User: The target is an Acyl-CoA_dh_N domain-containing protein from Heteroderinae: MQLINRRIARTTMASLLVRQPSLSGSTPNLSSKVCAEEAGHVQRAKHFVHNDVIPSASHFDSTGEFPWPWVRRAHALGLMNTGMPAENGGIGLPLKAKIGIFESIAYGDIGLGTTLMVSELSQQPLLYAGTSEQKQKYLGPMLEQPLLAVILKYYFIYFLISGD

The starting design is an 85-residue minibinder: MTYYDFFAEMFSEFEQEVEREHAKVPSTEETERNKRELLKNIRSAKKDALDLLDRNGSEPTPEGDIYYEAALHIFLGAIAGVLAA

Backbone model:
């Protein structure tokens, strides 16, 4: 059953990346530095999967442990919080680039890719509607530490969790 | 193409992929239950995303990009739901 569901999720994610339209507010004249950063991030995500995720996947499968070492490594490699705006201390990667990073990680482990995607999605309510104080209190620490965020559907309850 | 049309197509393909993958395995009570539950959740997300775009606007303009991103989060949430099922 999980194998069927994983194939469905992977195919659907890949289709999204291929077919996603260019957004009208996303200017193609972004600096060549930003374009190079997008390609560099996707390549780092692929290297992370090859060097860290695939070699140790059987360990986490057999023990049932949550893979905090992978989360810490992804954070250290700059693969997390990549959509955080520059005014909040981030690099503000566009949505297409963020999806490319998540797809690359999900290729190695769909559960890890989904976890990181959900954590980043949980930032959006604060980025859209939060005060400067709320953003500093709840989003700032995520840039500095390998924290994961959780939000409940009907409540804005923001939990930051760490493996330490 | 409007953002509404885009997501209508993407959700339709998502539903078709559920059908396609379940057609590759023997029909059992368990596989049919899984198929029904996935389709139920995907269709609920489809309704939410398309209603959002219909109510607020789905033209590819700077304002419409806001609603595109909201619908995209609903779509990505549905993918996460398939993995959690």

Where do they meet?

Model: Binder helices 1 and 3 flank the target's N-terminal helix and reach the following loop, Gln20 to Ser24, while helix 2 meets its tip. Helix 3 also touches target Leu95, Met117 and Leu121. All structures and outcomes here are computed, not measured.

User: What happens with the binder edits Phe6Ile, Tyr68Ile, Leu76Phe and Ile79Ser?

Model: Phe6 and Tyr68 touch target Gln20 and Pro21, while Leu76 and Ile79 share target Met13. The variant is far less likely to bind, by the model, and is dropped. It cannot be placed reliably, and no single edit can be blamed.

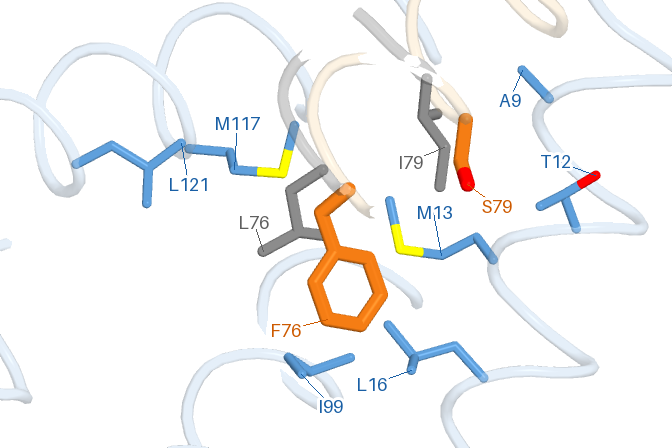
Leu76Phe and Ile79Ser overlaid on the earlier pose near target Thr12, Met13 and Met117, with old side chains gray, new ones orange and target residues blue. The close-ups each come from a single predicted structure, whose polar contacts are dashed; the description keeps to bonds found in a majority of the models.

User: What about Val18Ser, Asn34Val, Pro62Ile and Tyr68Trp?

Model: Val18 touches target Ile8, Pro62 grazes Ser24, and Asn34 and Tyr68 hydrogen-bond to target Asn5 and Gln20, respectively. This step is expected to reduce affinity greatly, so the start remains the current lead. No dependable pose emerges, perhaps because those hydrogen bonds are disrupted.

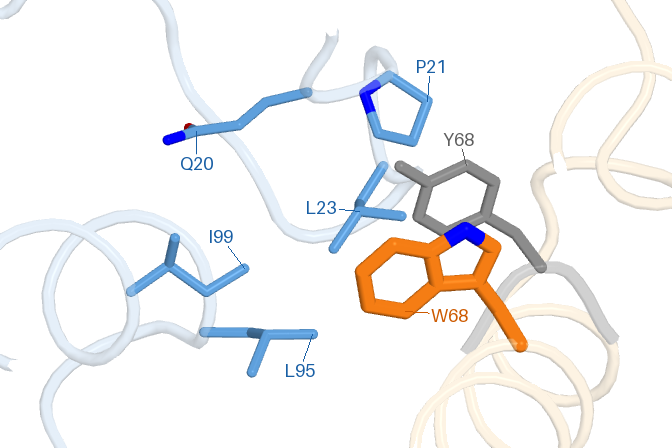
Tyr68Trp beside target Gln20, Pro21 and Leu23.

User: And Met10Ile, Phe14Gly, Val25Leu and Glu30Pro?

Model: Along the target's first helix, Met10 touches Ser15, Leu16 and Arg19, Phe14 touches Ile8 and Thr12, Val25 meets Ile4, and Glu30 meets Met1. The modelled interface improves, making this the current lead. Ile10 keeps target Ser15 and Leu16, Leu25 and now His22 touch target Ile4, and Phe75 gains target Met13. Gly14 and Pro30 make little contact. Less bulk may let the helices settle together.

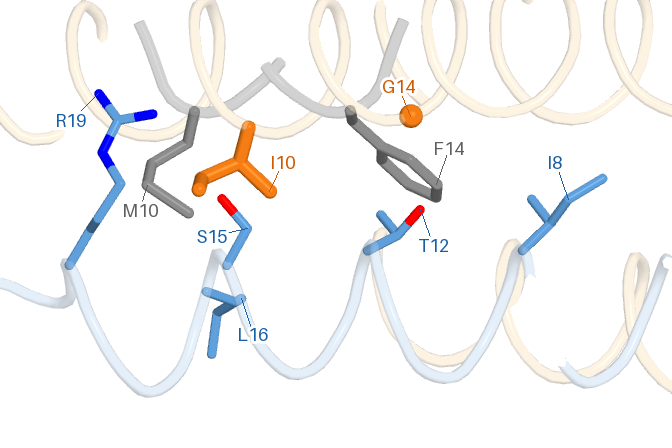
Met10Ile and Phe14Gly facing target Ile8, Thr12, Ser15 and Leu16.

User: How do Phe6His and Glu69Asn fare?

Model: Phe6 lies against target Leu16 and Arg19 through Pro21, and Glu69 forms a salt bridge with target Lys98. The pair is computed to be very unfavorable and is discarded. Its placement is uncertain, but a weaker hydrophobic contact or the missing charge could be responsible.

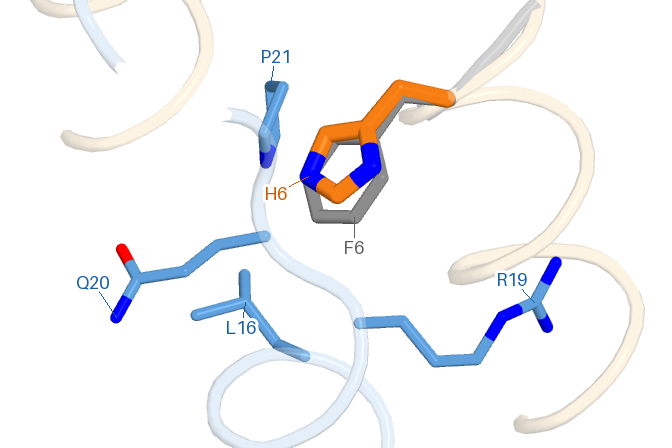
Phe6His overlaid on the earlier pose near target Leu16, Arg19 and Pro21.

User: What of Pro30Ala and Val82Ile?

Model: Pro30 only brushes target Met1, while Val82 touches target Asn5 and Ile8. The result is superior by the score and becomes the current lead. Ala30 has no lasting contact, whereas Ile82 keeps a backbone hydrogen bond to target Asn5 and adds Ala9. The extra carbon may fill space, or alanine may suit helix 2 better.

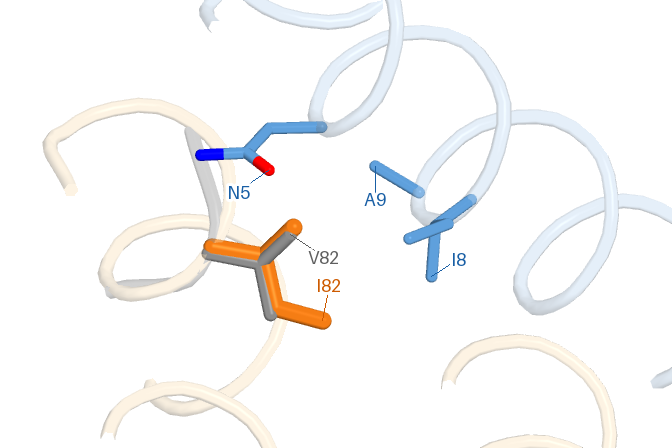
Val82Ile beside target Asn5, Ile8 and Ala9.

User: And Leu38Ile with Asp48Phe?

Model: Leu38 touches target Asn5, and Asp48 pairs with target Lys153. The modelled interface deteriorates sharply, so neither is kept. Ile38 scarcely reaches Asn5, Phe48 finds no steady partner, and binder Leu76 loses target Phe102. Trading a salt bridge for an unused hydrophobic ring plausibly contributes.

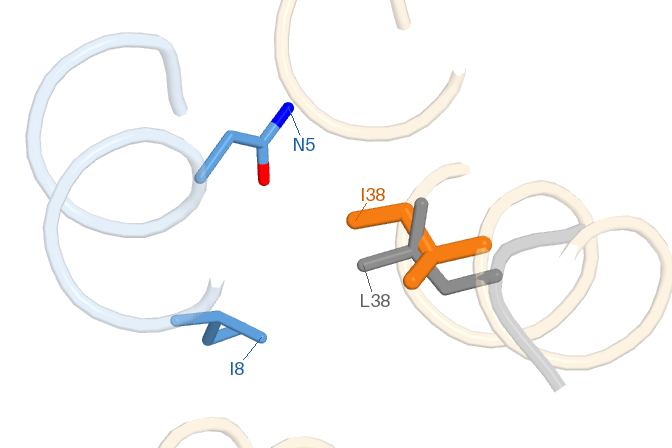
Leu38Ile near target Asn5 and Ile8.

User: What do Ile10Thr and Tyr68Asp do?

Model: Ile10 touches target Ser15 and Leu16, while Tyr68 hydrogen-bonds to target Gln20 and covers Pro21, Leu23 and Leu95. These edits are expected to reduce affinity substantially, and the current lead stands. No clear pose results; small polar groups probably suit these largely nonpolar surfaces poorly.

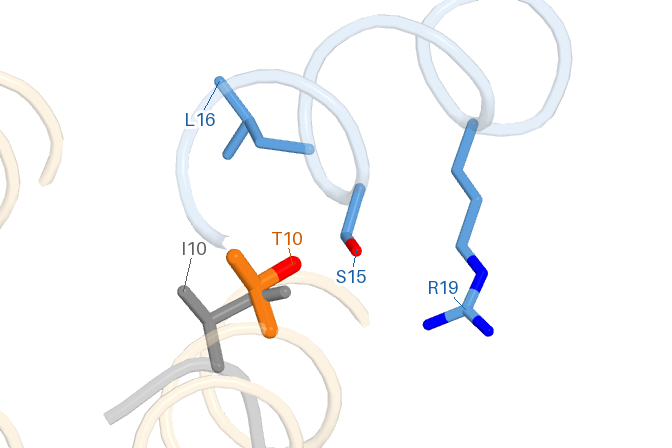
Ile10Thr beside target Ser15, Leu16 and Arg19.

User: How about Tyr68Thr and Leu72Trp?

Model: Tyr68 holds that same patch, and Leu72 sits among target Leu16, Ile99 and Leu121. The variant is far inferior by the score and is set aside. Its contacts are unresolved, though threonine may leave a gap and tryptophan may crowd its neighbors.

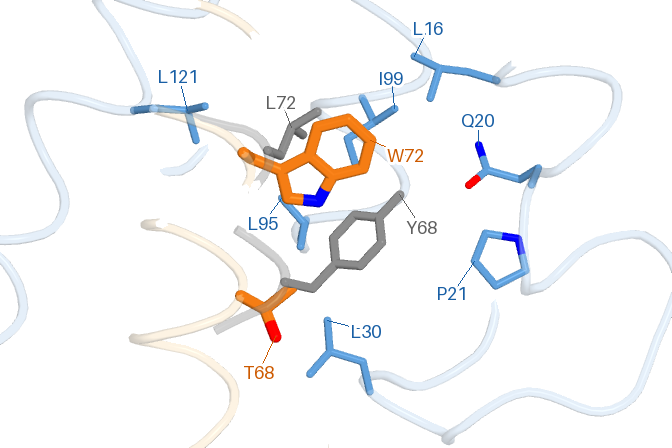
Leu72Trp and Tyr68Thr among target Leu16, Gln20, Ile99 and Leu121.

User: And Glu17Gln with Asp65Glu?

Model: Glu17 touches target Ile8 and Thr11, and Asp65 hydrogen-bonds to target Ser24 and Gly25. This step is expected to enhance affinity and gives the current lead. Gln17 keeps only Thr11, while Glu65 holds Ser24 and reaches target Leu95. Binder His73 gains target Val118 and Ile79 gains target Ile110, although Thr61 loses its bond to Ser24. The longer acid may seat helix 3 better.

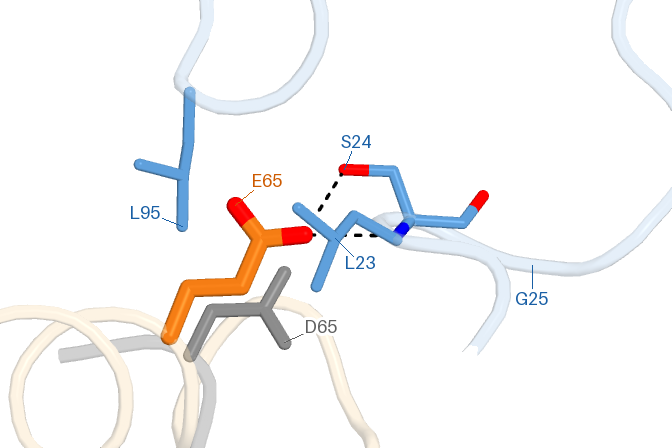
Asp65Glu near target Ser24, Gly25 and Leu95.

User: What follows from His73Tyr and Phe75Asn?

Model: His73 touches target Val118, Leu121 and Ser122, and Phe75 covers target Thr12, Met13 and Leu16. By the model, binding becomes much less likely, so both are dropped. With no trustworthy pose, crowding at 73 and lost hydrophobic cover at 75 are only possibilities.

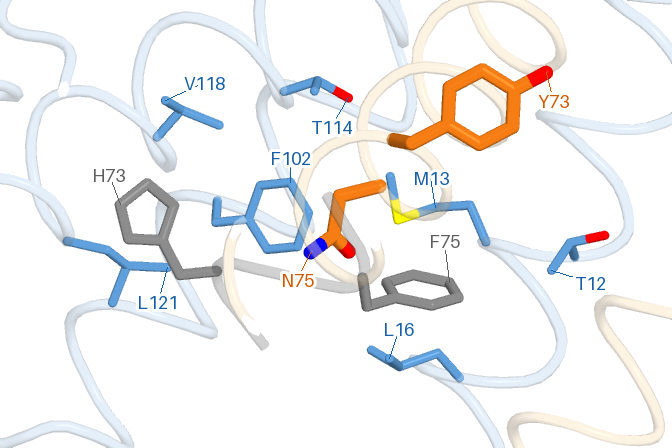
His73Tyr and Phe75Asn overlaid on the earlier pose near target Met13, Leu16 and Val118.

User: What about Gln17Asp, Asn56His, Glu65Asp and Ile66Lys?

Model: Gln17 touches target Thr11, Glu65 holds Ser24 and Leu95, Ile66 meets Tyr128, and Asn56 has no stable partner. The set is computed to be unfavorable and is not kept. Asp17 adds hydrogen bonds to target Thr12, Asp65 keeps its partners, and His56 stays unengaged. However, Lys66 hardly reaches Tyr128, and helix 3 loses contacts with target Ile99 and Ile110. Lost packing may outweigh the new bonds.

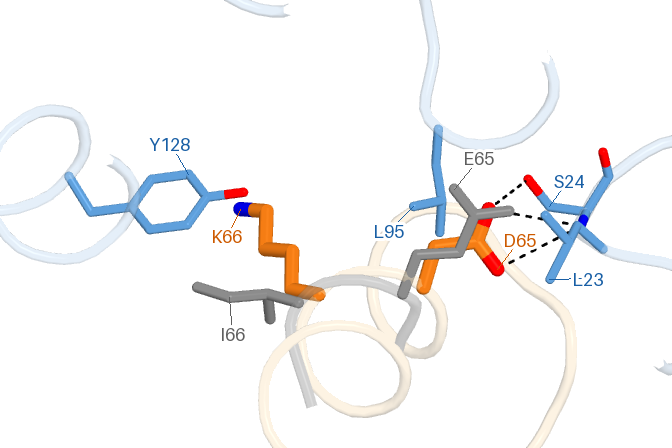
Glu65Asp and Ile66Lys near target Ser24, Leu95 and Tyr128.

User: And Tyr3Arg with Ile66Met?

Model: Tyr3 rests on target Pro21 and Leu23, and Ile66 on target Tyr128. The modelled interface deteriorates severely, leaving the current lead unchanged. The binder's position is unclear; arginine may be a poor substitute for a ring against this nonpolar loop.

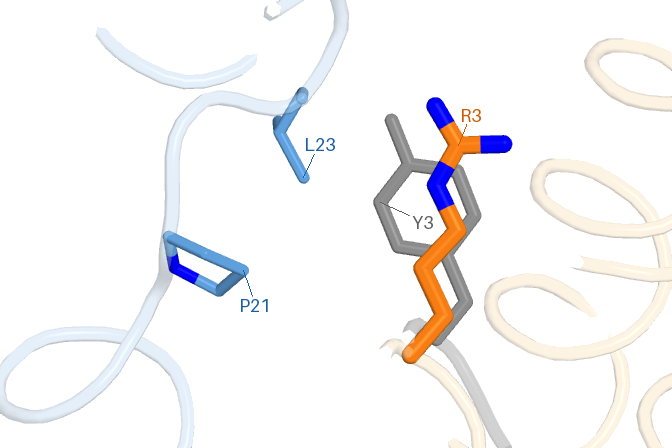
Tyr3Arg beside target Pro21 and Leu23.

User: What if Ile66Met comes with Glu69Leu?

Model: Ile66 meets target Tyr128, while Glu69 touches target Leu95, Leu121 and Gln124 besides pairing with Lys98. By the score this is far inferior, and it is discarded. Both new side chains keep the packing partners, but the salt bridge disappears and binder Leu72 loses target Ile99. That suggests the charge matters, as with Glu69Asn, though methionine may share the blame.

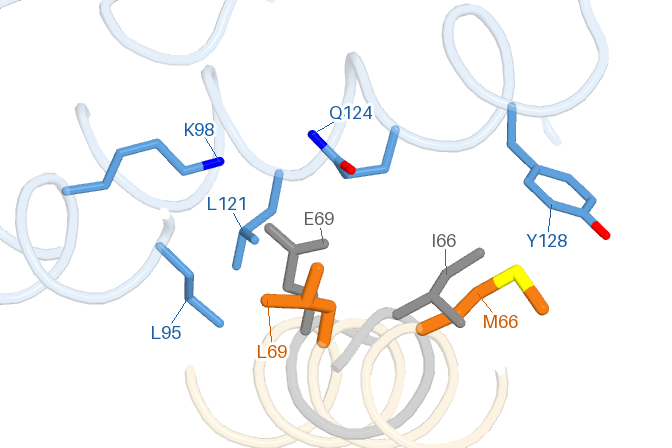
Glu69Leu and Ile66Met near target Lys98, Gln124 and Tyr128.

User: How do Glu13Ile and Glu69Gln fare?

Model: Glu13 hydrogen-bonds to target Ser15 and pairs with Arg19, while Glu69 pairs with target Lys98. A large reduction in affinity is expected, so the current lead stays. No reliable arrangement appears, plausibly because neutral side chains cannot form either salt bridge.

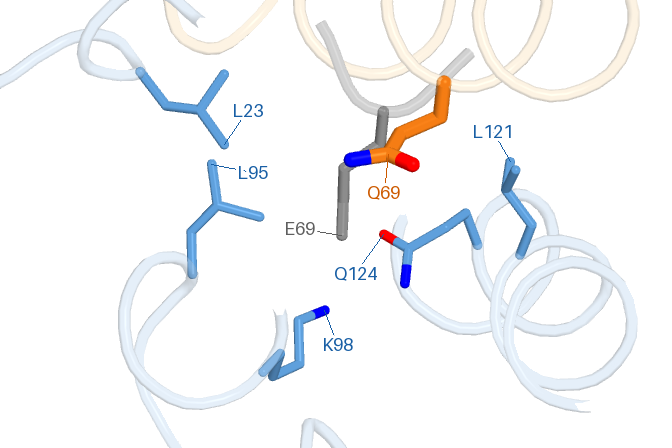
Glu69Gln among target Leu95, Lys98 and Gln124.

User: And Asn34Phe with Ile66Phe?

Model: Asn34 touches target Met1 and hydrogen-bonds to Asn5, and Ile66 contacts target Tyr128. This step is computed to be strongly unfavorable and is dropped. The pose is uncertain, but phenylalanine cannot supply that side-chain hydrogen bond, and either ring might be too bulky.

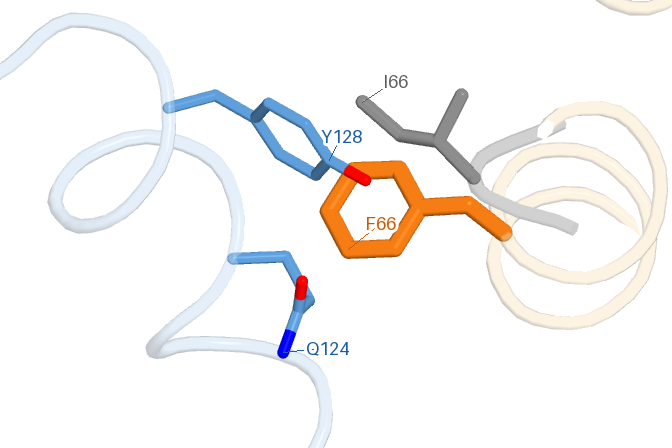
Ile66Phe overlaid on the earlier pose near target Gln124 and Tyr128.

User: What about Phe6Gln and Leu38Tyr?

Model: Phe6 nestles against target Leu16 and Arg19 through Pro21, and Leu38 touches target Asn5. The model makes this variant far less likely to bind, and it is not kept. The binder adopts a different pose, with Tyr38 still at Asn5 but Gln6 disengaged. Together with the isoleucine and histidine variants, this suggests Phe6 is an anchor, although it is never edited alone.

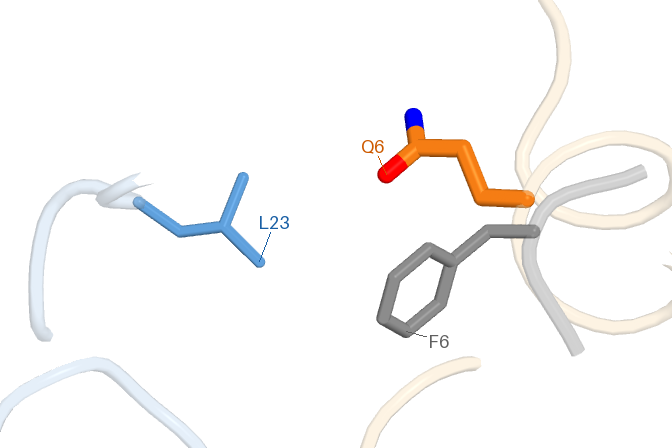
Phe6Gln near target Leu23, with the old binder overlaid on the new pose.

User: Which design is best overall?

Model: The current lead, far superior to the start by the score and with a confidently predicted interface, is: MTYYDFFAEIFSEGEQQVEREHAKLPSTEATERNKRELLKNIRSAKKDALDLLDRNGSEPTPEGEIYYEAALHIFLGAIAGILAA

It carries Met10Ile, Phe14Gly, Glu17Gln, Val25Leu, Glu30Ala, Asp65Glu and Val82Ile.

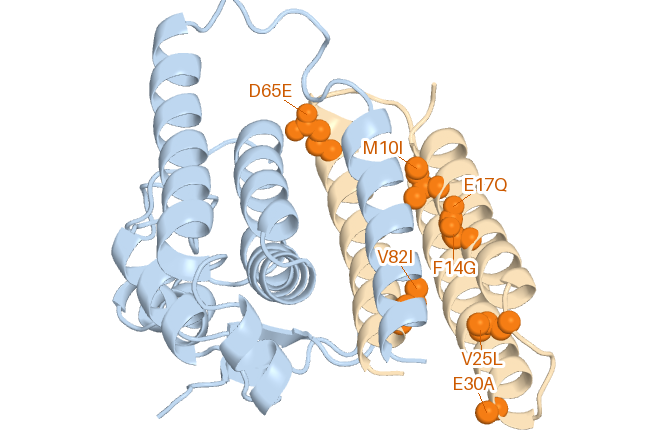
The final complex, with the target pale blue, the binder pale orange and side chains that differ from the start as orange spheres.

User: What does this target want from a binder?

Model: The predictions favor a hydrophobic face, with binder Leu72, Phe75, Leu76, Ile79, Ile82 and Leu83 following the target's N-terminal helix and Ile10 flanking it. They favor aromatic rings at binder positions 3, 6 and 68 around target Pro21, and a compact hydrophobe at 66 against target Tyr128.

Around that core, they favor acids at binder positions 13 and 69 for target Arg19 and Lys98, and hydrogen bonds from Asn34 and Glu65 to target Asn5 and Ser24. They disfavor neutralizing those salt bridges, making the hydrophobic anchors polar, or adding larger rings at 34, 66, 72 or 73. Because every step combines edits, each single-position preference remains an inference.